# Side-chain replacements in a minibinder against a ribosomal subunit interface protein

The target was a ribosomal subunit interface protein from Bacteroidota.

Target sequence: MNVQIHSVRFDADKKLIDFVHQKLDKLTHVGDGIVNVEVYLRLDKDQERKNKISEIKLDLRRGPLFARKQSKTFEEATDLAINALKRQITKYNQKKRGA

Starting binder sequence: MELDYRYFFEGLYELEREIKRSGISDREAIRRYWRVYRRYGIDITDFSFATFMSDLYPELDDDEILEIIS

The predicted pose of the binder on its target:
């Protein structure tokens, strides 16, 4: 699984990057065939408190899945986005059977 | 030309802001999001799109969103 983490227009500290890597590793436990993960960390221009955004593109063999969450911290936003991706992977696997 | 997903996600963010100010219905907003995905050439299934939109519009389920873009 290839992982790319991008901080858009800010410098993410090492602890944040390490946290994101650790959380993304959990996706390997629920999904087969994950090829690539791209994470985009950014700030919301219009929000004062919940202005941390985590956007994740998850590349599967049959196409990408996307999640975008916004929270008070990048860590929480990333965790929420990963949870959304886990739900999507479950639905994706179920649809595989219903061809 | 290679797709830069940073620009795609930024485009989605700017569209979200525009939609909030425009007062359009959720159905029309979802159609505009779908057109952005198609404009950028995103190789996405309608299921994956619907699942992503349901996170943005939590009162709509996947089936309702699929119907909107069908």
């Amino acid at each position: 699984m290839n992982v790319q983490i991008h901080s858009v227009r800010f410098d993410a500290d090492k602890k944040l990057i390490d946290f994101v890597h650790q959380k993304l590793d959990k996706l390997t436990h629920v999904g087969d065939g994950i090829v690539n993960v791209e994470v985009y960390l950014r700030l919301d221009k219009d929000q004062e408190r919940k202005n941390k955004i985590s956007e994740i593109k998850l590349d599967l063999r049959r196409g990408p899945l996307f999640a975008r969450k916004q929270s008070k911290t990048f860590e929480e936003a990333t965790d929420l986005a990963i949870n959304a991706l886990k739900r999507q992977i479950t639905k994706y696997n179920q649809k595989k059977r219903g061809a | 030309m290679e797709l830069d997903y940073r620009y795609f996600f930024e485009g989605l963010y700017e569209l979200e802001r525009e939609i909030k100010r425009s007062g359009i219905s959720d159905r029309e907003a979802i159609r505009r999001y779908w057109r952005v995905y198609r404009r950028y050439g995103i190789d996405i299934t309608d299921f994956s799109f619907a699942t992503f939109m349901s996170d943005l519009y939590p009162e709509l389920d996947d089936d309702e969103i699929l119907e909107i873009i069908s």

All structures and outcomes described here were computed, and remain predictions untested by experiment.

## Candidate 1: Tyr37→Phe

The predicted effect of Tyr37→Phe on affinity was beneficial. In the binder's second helix, either ring rested against target Phe66, so the hydroxyl was apparently dispensable at this nonpolar contact. Elsewhere, binder Glu10 gained a salt bridge to target Arg9. The replacement was carried forward.

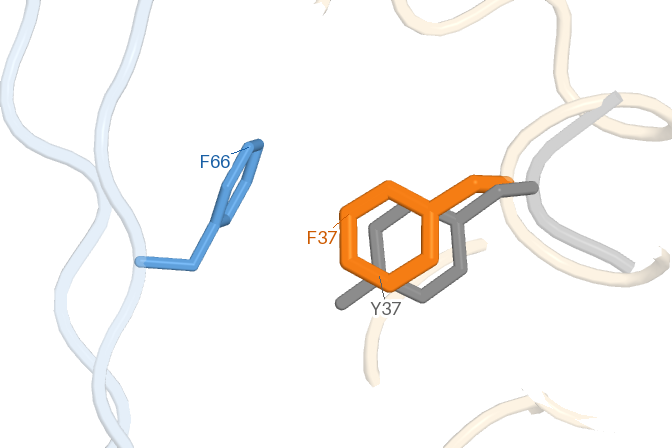
Tyr37→Phe beside target Phe66, with the old side chain in gray, the new one in orange and target residues in blue. Dashes in these pictures mark polar contacts in a single prediction; the text goes by what most predictions agree on, which may be fewer bonds.

## Candidate 2: Glu2→Asn/Phe9→Asp

When Glu2→Asn/Phe9→Asp was applied, predicted binding went down. Binder loop position 2 made little contact in either form. Phe9, in the first helix, had lain against target Tyr40, Glu55, Lys57 and Phe66. Aspartate formed salt bridges with target Arg42 and Arg68, but gave up the aromatic packing and brought a negative charge near target Glu55, probably a poor exchange. Neither replacement was kept.

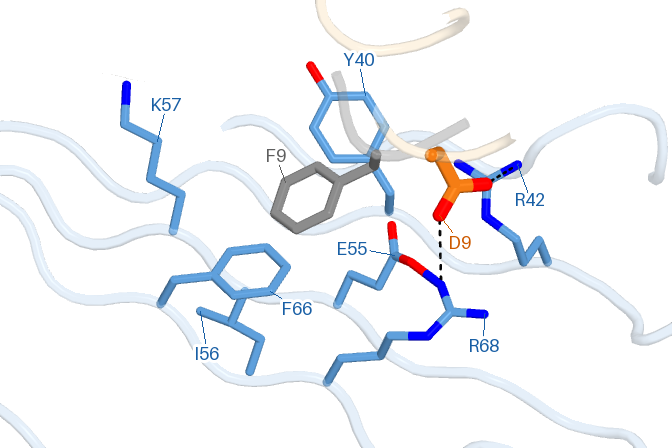
Phe9→Asp among target Tyr40, Arg42, Glu55, Lys57, Phe66 and Arg68.

## Candidate 3: Phe9→Tyr

The complex bearing Phe9→Tyr was predicted to be looser than that of the best design so far. The tyrosine could not be placed reliably, so its contacts offered no explanation. A hydroxyl may have been hard to accommodate at this packed site. The binder retained Phe9.

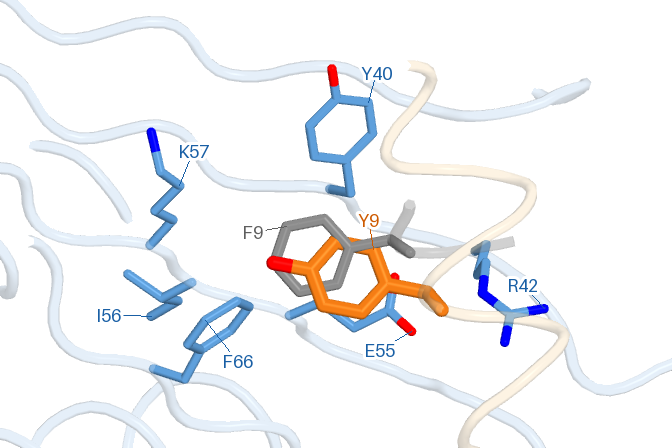
Phe9→Tyr near target Tyr40, Glu55, Lys57 and Phe66.

## Candidate 4: Arg17→Lys/Ser48→Asn

With Arg17→Lys/Ser48→Asn, the modelled affinity rose. Lysine preserved the first helix's salt bridge to target Asp46. In the third helix, serine had only grazed target Pro64 and Leu65, whereas asparagine hydrogen-bonded to the backbone of target Arg62 and Pro64 and leaned on Leu65. The amide's longer reach plausibly helped, although neither replacement was tested alone. Both were kept.

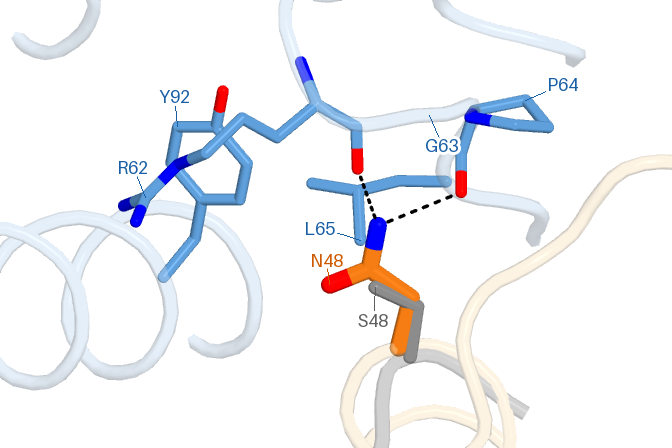
Ser48→Asn beside target Arg62, Gly63, Pro64 and Leu65.

## Candidate 5: Tyr5→His/Phe52→Ile

Tyr5→His/Phe52→Ile fell far short of the best design so far in predicted binding. Binder Tyr5, in the first helix, had spanned target Tyr40, Lys57 and Phe66; histidine instead hydrogen-bonded to target Glu38. In the third helix, isoleucine met target Leu65 and Phe66, where Phe52 had covered Phe66 and Ala67. Losing either large ring could have been costly, and the pair was discarded.

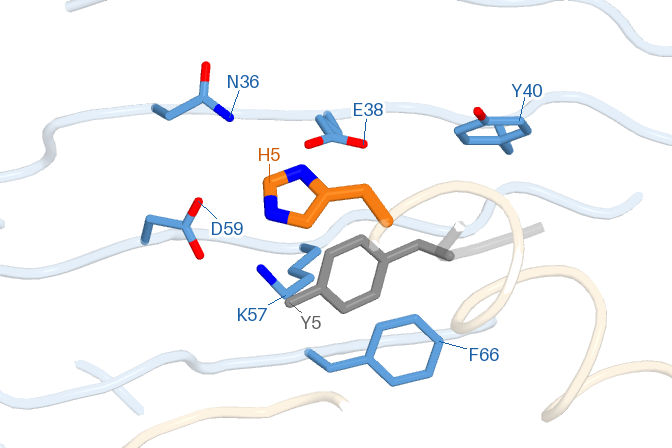
Tyr5→His among target Glu38, Tyr40, Lys57 and Phe66.

## Candidate 6: Tyr13→Ala/Ile42→Val

The computed effect of Tyr13→Ala/Ile42→Val on affinity was favorable. Binder Tyr13, in the first helix, had hydrogen-bonded to target Asp44 and Asp46 and rested against Ile53 and Arg68, while alanine scarcely reached the target. At binder loop position 42, valine maintained the contact with target Phe66. The contacts did not explain the gain, which came despite lost hydrogen bonds. Both replacements were adopted.

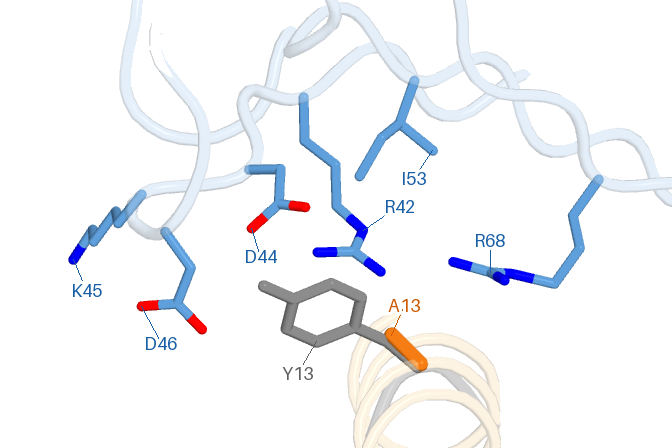
Tyr13→Ala near target Arg42, Asp44, Asp46, Ile53 and Arg68.

## Candidate 7: Phe8→Leu/Thr51→Gly

Once Phe8→Leu/Thr51→Gly was introduced, expected binding went down. Leucine in the first helix still touched target Phe66, though without an aromatic ring. Glycine in the third helix gave up most of threonine's contact with target Gln88 and Lys91, while binder Ser54 gained a hydrogen bond to that lysine. This comparison alone could not apportion the loss, and the pair was set aside.

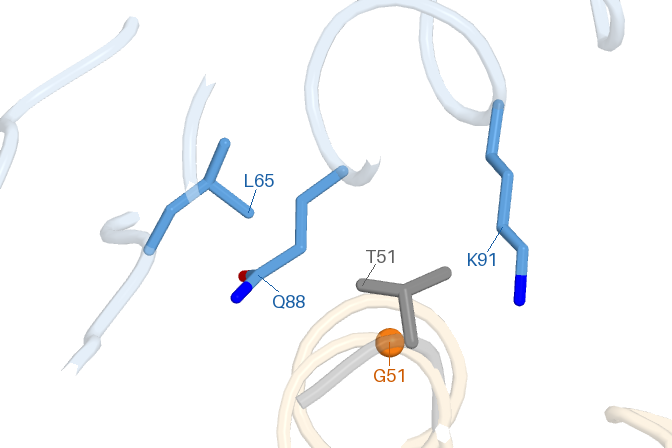
Thr51→Gly near target Leu65, Gln88 and Lys91.

## Candidate 8: Met1→Ser/Thr51→Gly

The complex bearing Met1→Ser/Thr51→Gly was predicted to be tighter than that of the best design so far. Binder position 1 had no lasting target contact before or after. Glycine again came with the hydrogen bond from binder Ser54 to target Lys91, perhaps by making room for the lysine. Since candidate 7 shared this glycine, Phe8→Leu became the likelier cause of that loss, although Met1→Ser could have contributed here. Ser1 and Gly51 were carried forward.

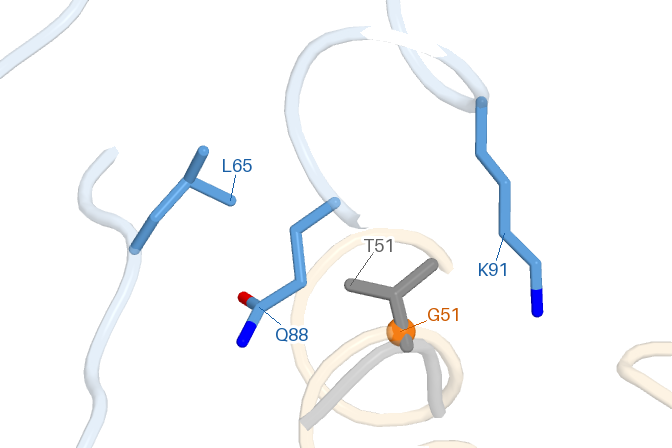
Thr51→Gly with target Leu65, Gln88 and Lys91.

## Candidate 9: Phe47→Glu

With Phe47→Glu, predicted affinity stayed about where it was. The ring, in the binder's third helix, had lain against target Lys91 and Lys95. Glutamate touched target Tyr92 instead, and binder Asp62 gained a salt bridge to target Lys95, possibly offsetting the lost packing. The replacement was not adopted.

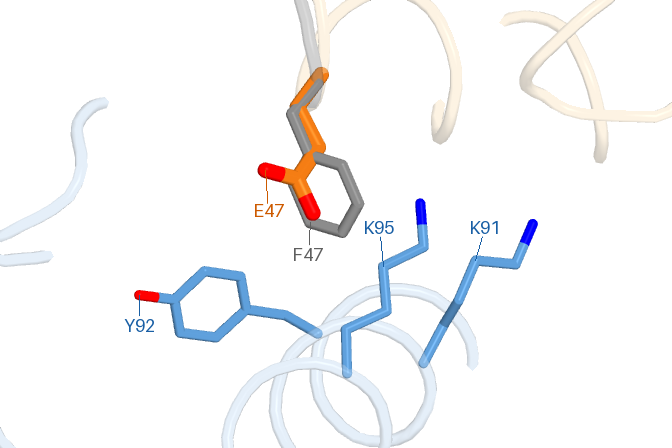
Phe47→Glu beside target Lys91, Tyr92 and Lys95.

## Candidate 10: Phe47→Tyr/Phe52→Ser

In the predictions, Phe47→Tyr/Phe52→Ser greatly underperformed the best design so far. Tyrosine only brushed target Lys95. Serine hydrogen-bonded to target Gln88 and the backbone of Phe66, but no longer packed against the latter. Because binder position 47 had tolerated glutamate, removal of the Phe52 ring seemed the likelier cause. Both replacements were dropped.

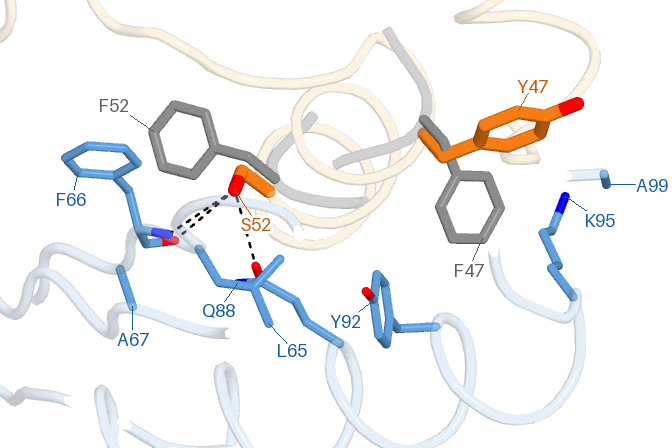
Phe47→Tyr/Phe52→Ser among target Phe66, Gln88, Tyr92 and Lys95.

## Candidate 11: Ile44→Val/Leu66→Glu

The expected effect of Ile44→Val/Leu66→Glu on affinity was detrimental. Shortening binder loop residue 44 removed its contact with target Phe66, and binder Asn48 lost contacts with target Arg62 and Leu65. Position 66, in the binder's fourth helix, had no stable target contact in either form, though a charge there might have disturbed the fold. Neither replacement was retained.

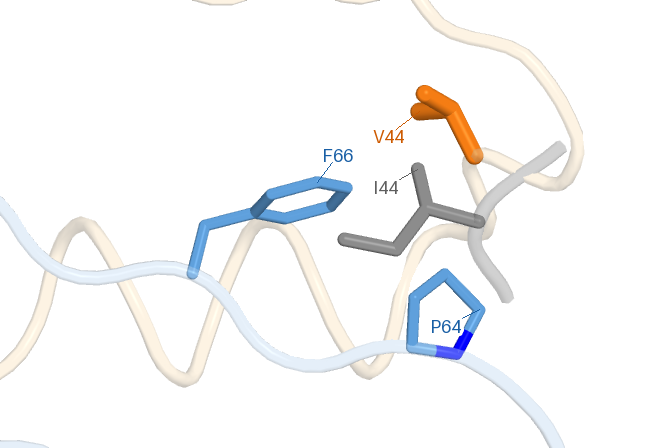
Ile44→Val near target Pro64 and Phe66.

## Candidate 12: Ser1→His

When Ser1→His was applied, computed binding went down. Neither residue engaged the target steadily, so no direct contact explained the decline. The effect may have been indirect, since binder Glu10, Phe47 and Asn48 lost their respective contacts with target Arg9, Lys91 and Arg62. Serine stayed.

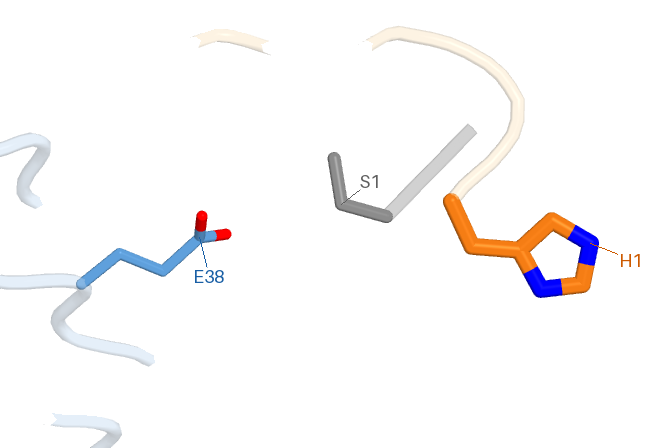
Ser1→His shown with target Glu38.

## Candidate 13: Ala13→Tyr/Lys17→Arg

The complex bearing Ala13→Tyr/Lys17→Arg, which restored two starting residues, was modelled as looser than that of the best design so far. Tyrosine regained a hydrogen bond to target Asp44. However, binder Lys17 had paired with both target Asp44 and Asp46, whereas arginine paired only with Asp46 and approached the like charge of target Lys45. Poorer charge matching may have outweighed the added contact. The pair was rejected.

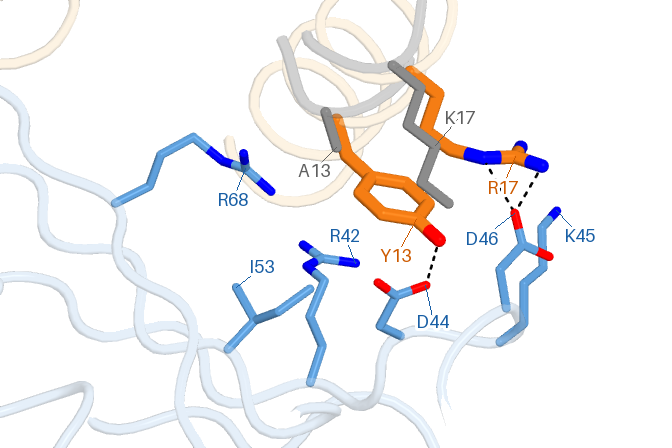
Ala13→Tyr/Lys17→Arg near target Asp44, Lys45, Asp46 and Ile53.

## Candidate 14: Asn48→Phe/Phe52→Leu

With Asn48→Phe/Phe52→Leu, predicted affinity fell sharply. The new ring at binder position 48 spread over target Leu60, Arg62 through Leu65, and Tyr92, but could not reproduce asparagine's hydrogen bonds. Leucine still touched target Phe66. Broader contact evidently did not compensate for losing the amide, the Phe52 ring or both. Neither replacement was kept.

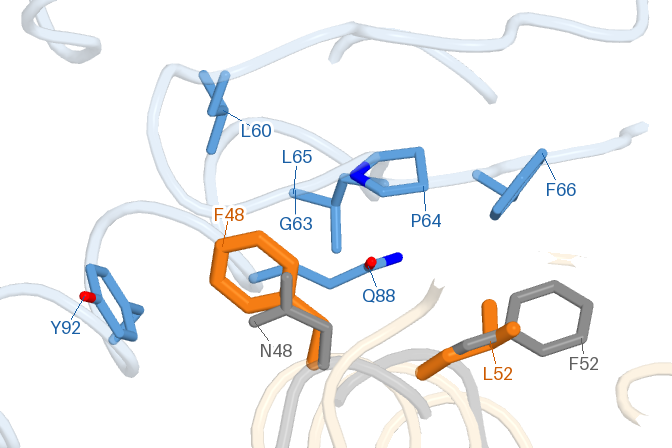
Asn48→Phe/Phe52→Leu among target Leu60, Pro64, Leu65, Phe66 and Tyr92.

## Candidate 15: Phe37→Met/Asn48→Asp

Phe37→Met/Asn48→Asp trailed the best design so far by a wide margin in computed binding. Methionine only skimmed target Phe66. Aspartate formed a salt bridge with target Arg62 but lost the backbone hydrogen bonds, consistent with a carboxylate's inability to donate them. Either loss could have mattered, and the pair was discarded.

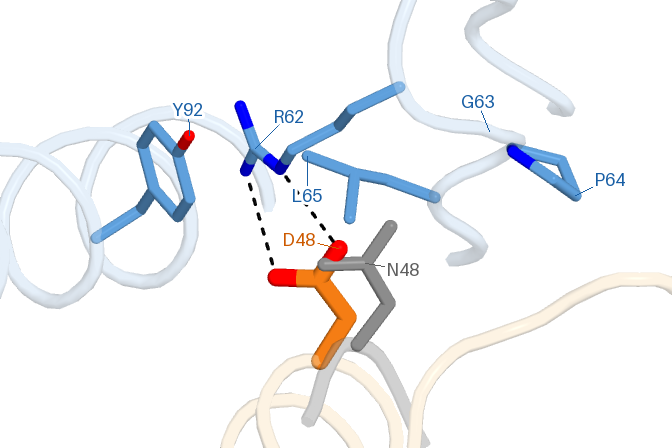
Asn48→Asp beside target Arg62, Gly63, Pro64 and Leu65.

## Candidate 16: Arg6→Glu/Phe47→Gln

No appreciable effect on affinity was predicted for Arg6→Glu/Phe47→Gln. In the first helix, glutamate preserved arginine's packing against target Val8 and Tyr40 and added a salt bridge to Arg9. Glutamine hardly reached target Lys95, and binder Asn48 lost its hydrogen bond to target Arg62. Gains and losses may have cancelled, and the pair was not adopted.

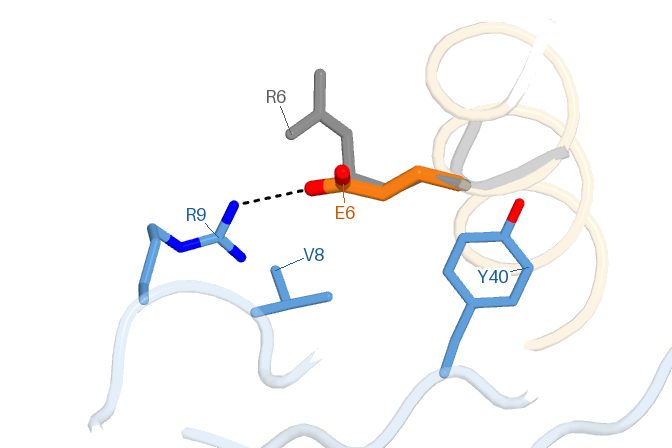
Arg6→Glu beside target Val8, Arg9 and Tyr40.

## The resulting design

Candidate 8 was the best overall, carrying Met1→Ser/Tyr13→Ala/Arg17→Lys/Tyr37→Phe/Ile42→Val/Ser48→Asn/Thr51→Gly. It was predicted to bind far better than the starting design, and its interface was modelled with confidence.

Final binder sequence: SELDYRYFFEGLAELEKEIKRSGISDREAIRRYWRVFRRYGVDITDFNFAGFMSDLYPELDDDEILEIIS

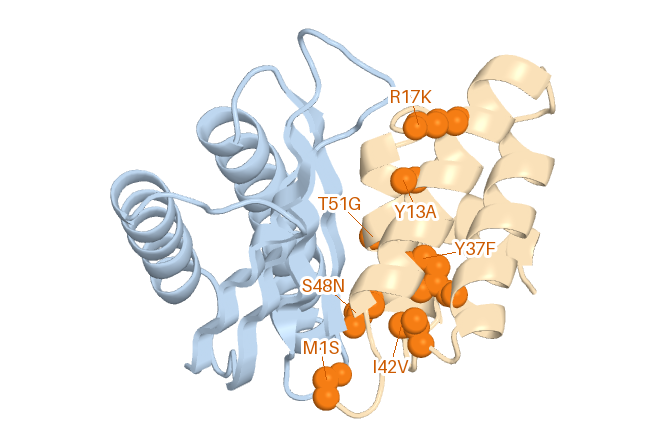
The final complex, with the target in pale blue, the binder in pale orange and side chains that differ from the start as orange spheres.

## What the predictions favored

The predictions favored a hydrophobic cluster around target Phe66, built from binder Tyr5, Phe8, Phe9, Phe37 and Phe52 together with the aliphatic Val42 and Ile44. Every candidate that exchanged one of these rings for a smaller or nonaromatic side chain fared worse, and all that replaced Phe52 fared far worse, although each carried a second replacement. At positions 9 and 37, phenylalanine was preferred to tyrosine.

Around this cluster, the favored design used Asn48 to hydrogen-bond to the target's loop backbone and Lys17 to pair with target Asp44 and Asp46. Binder Glu10, Glu16 and Asp62 met target Arg9, Arg68 and Lys91, respectively, and binder Asp55 met target Lys69 and Arg87, though these acids were never varied. Small residues suited binder positions 13 and 51, while positions 6 and 47 tolerated some change. Above all, the predictions argued against trading the central aromatic packing or the Asn48 amide for new salt bridges, hydrogen bonds or extra bulk.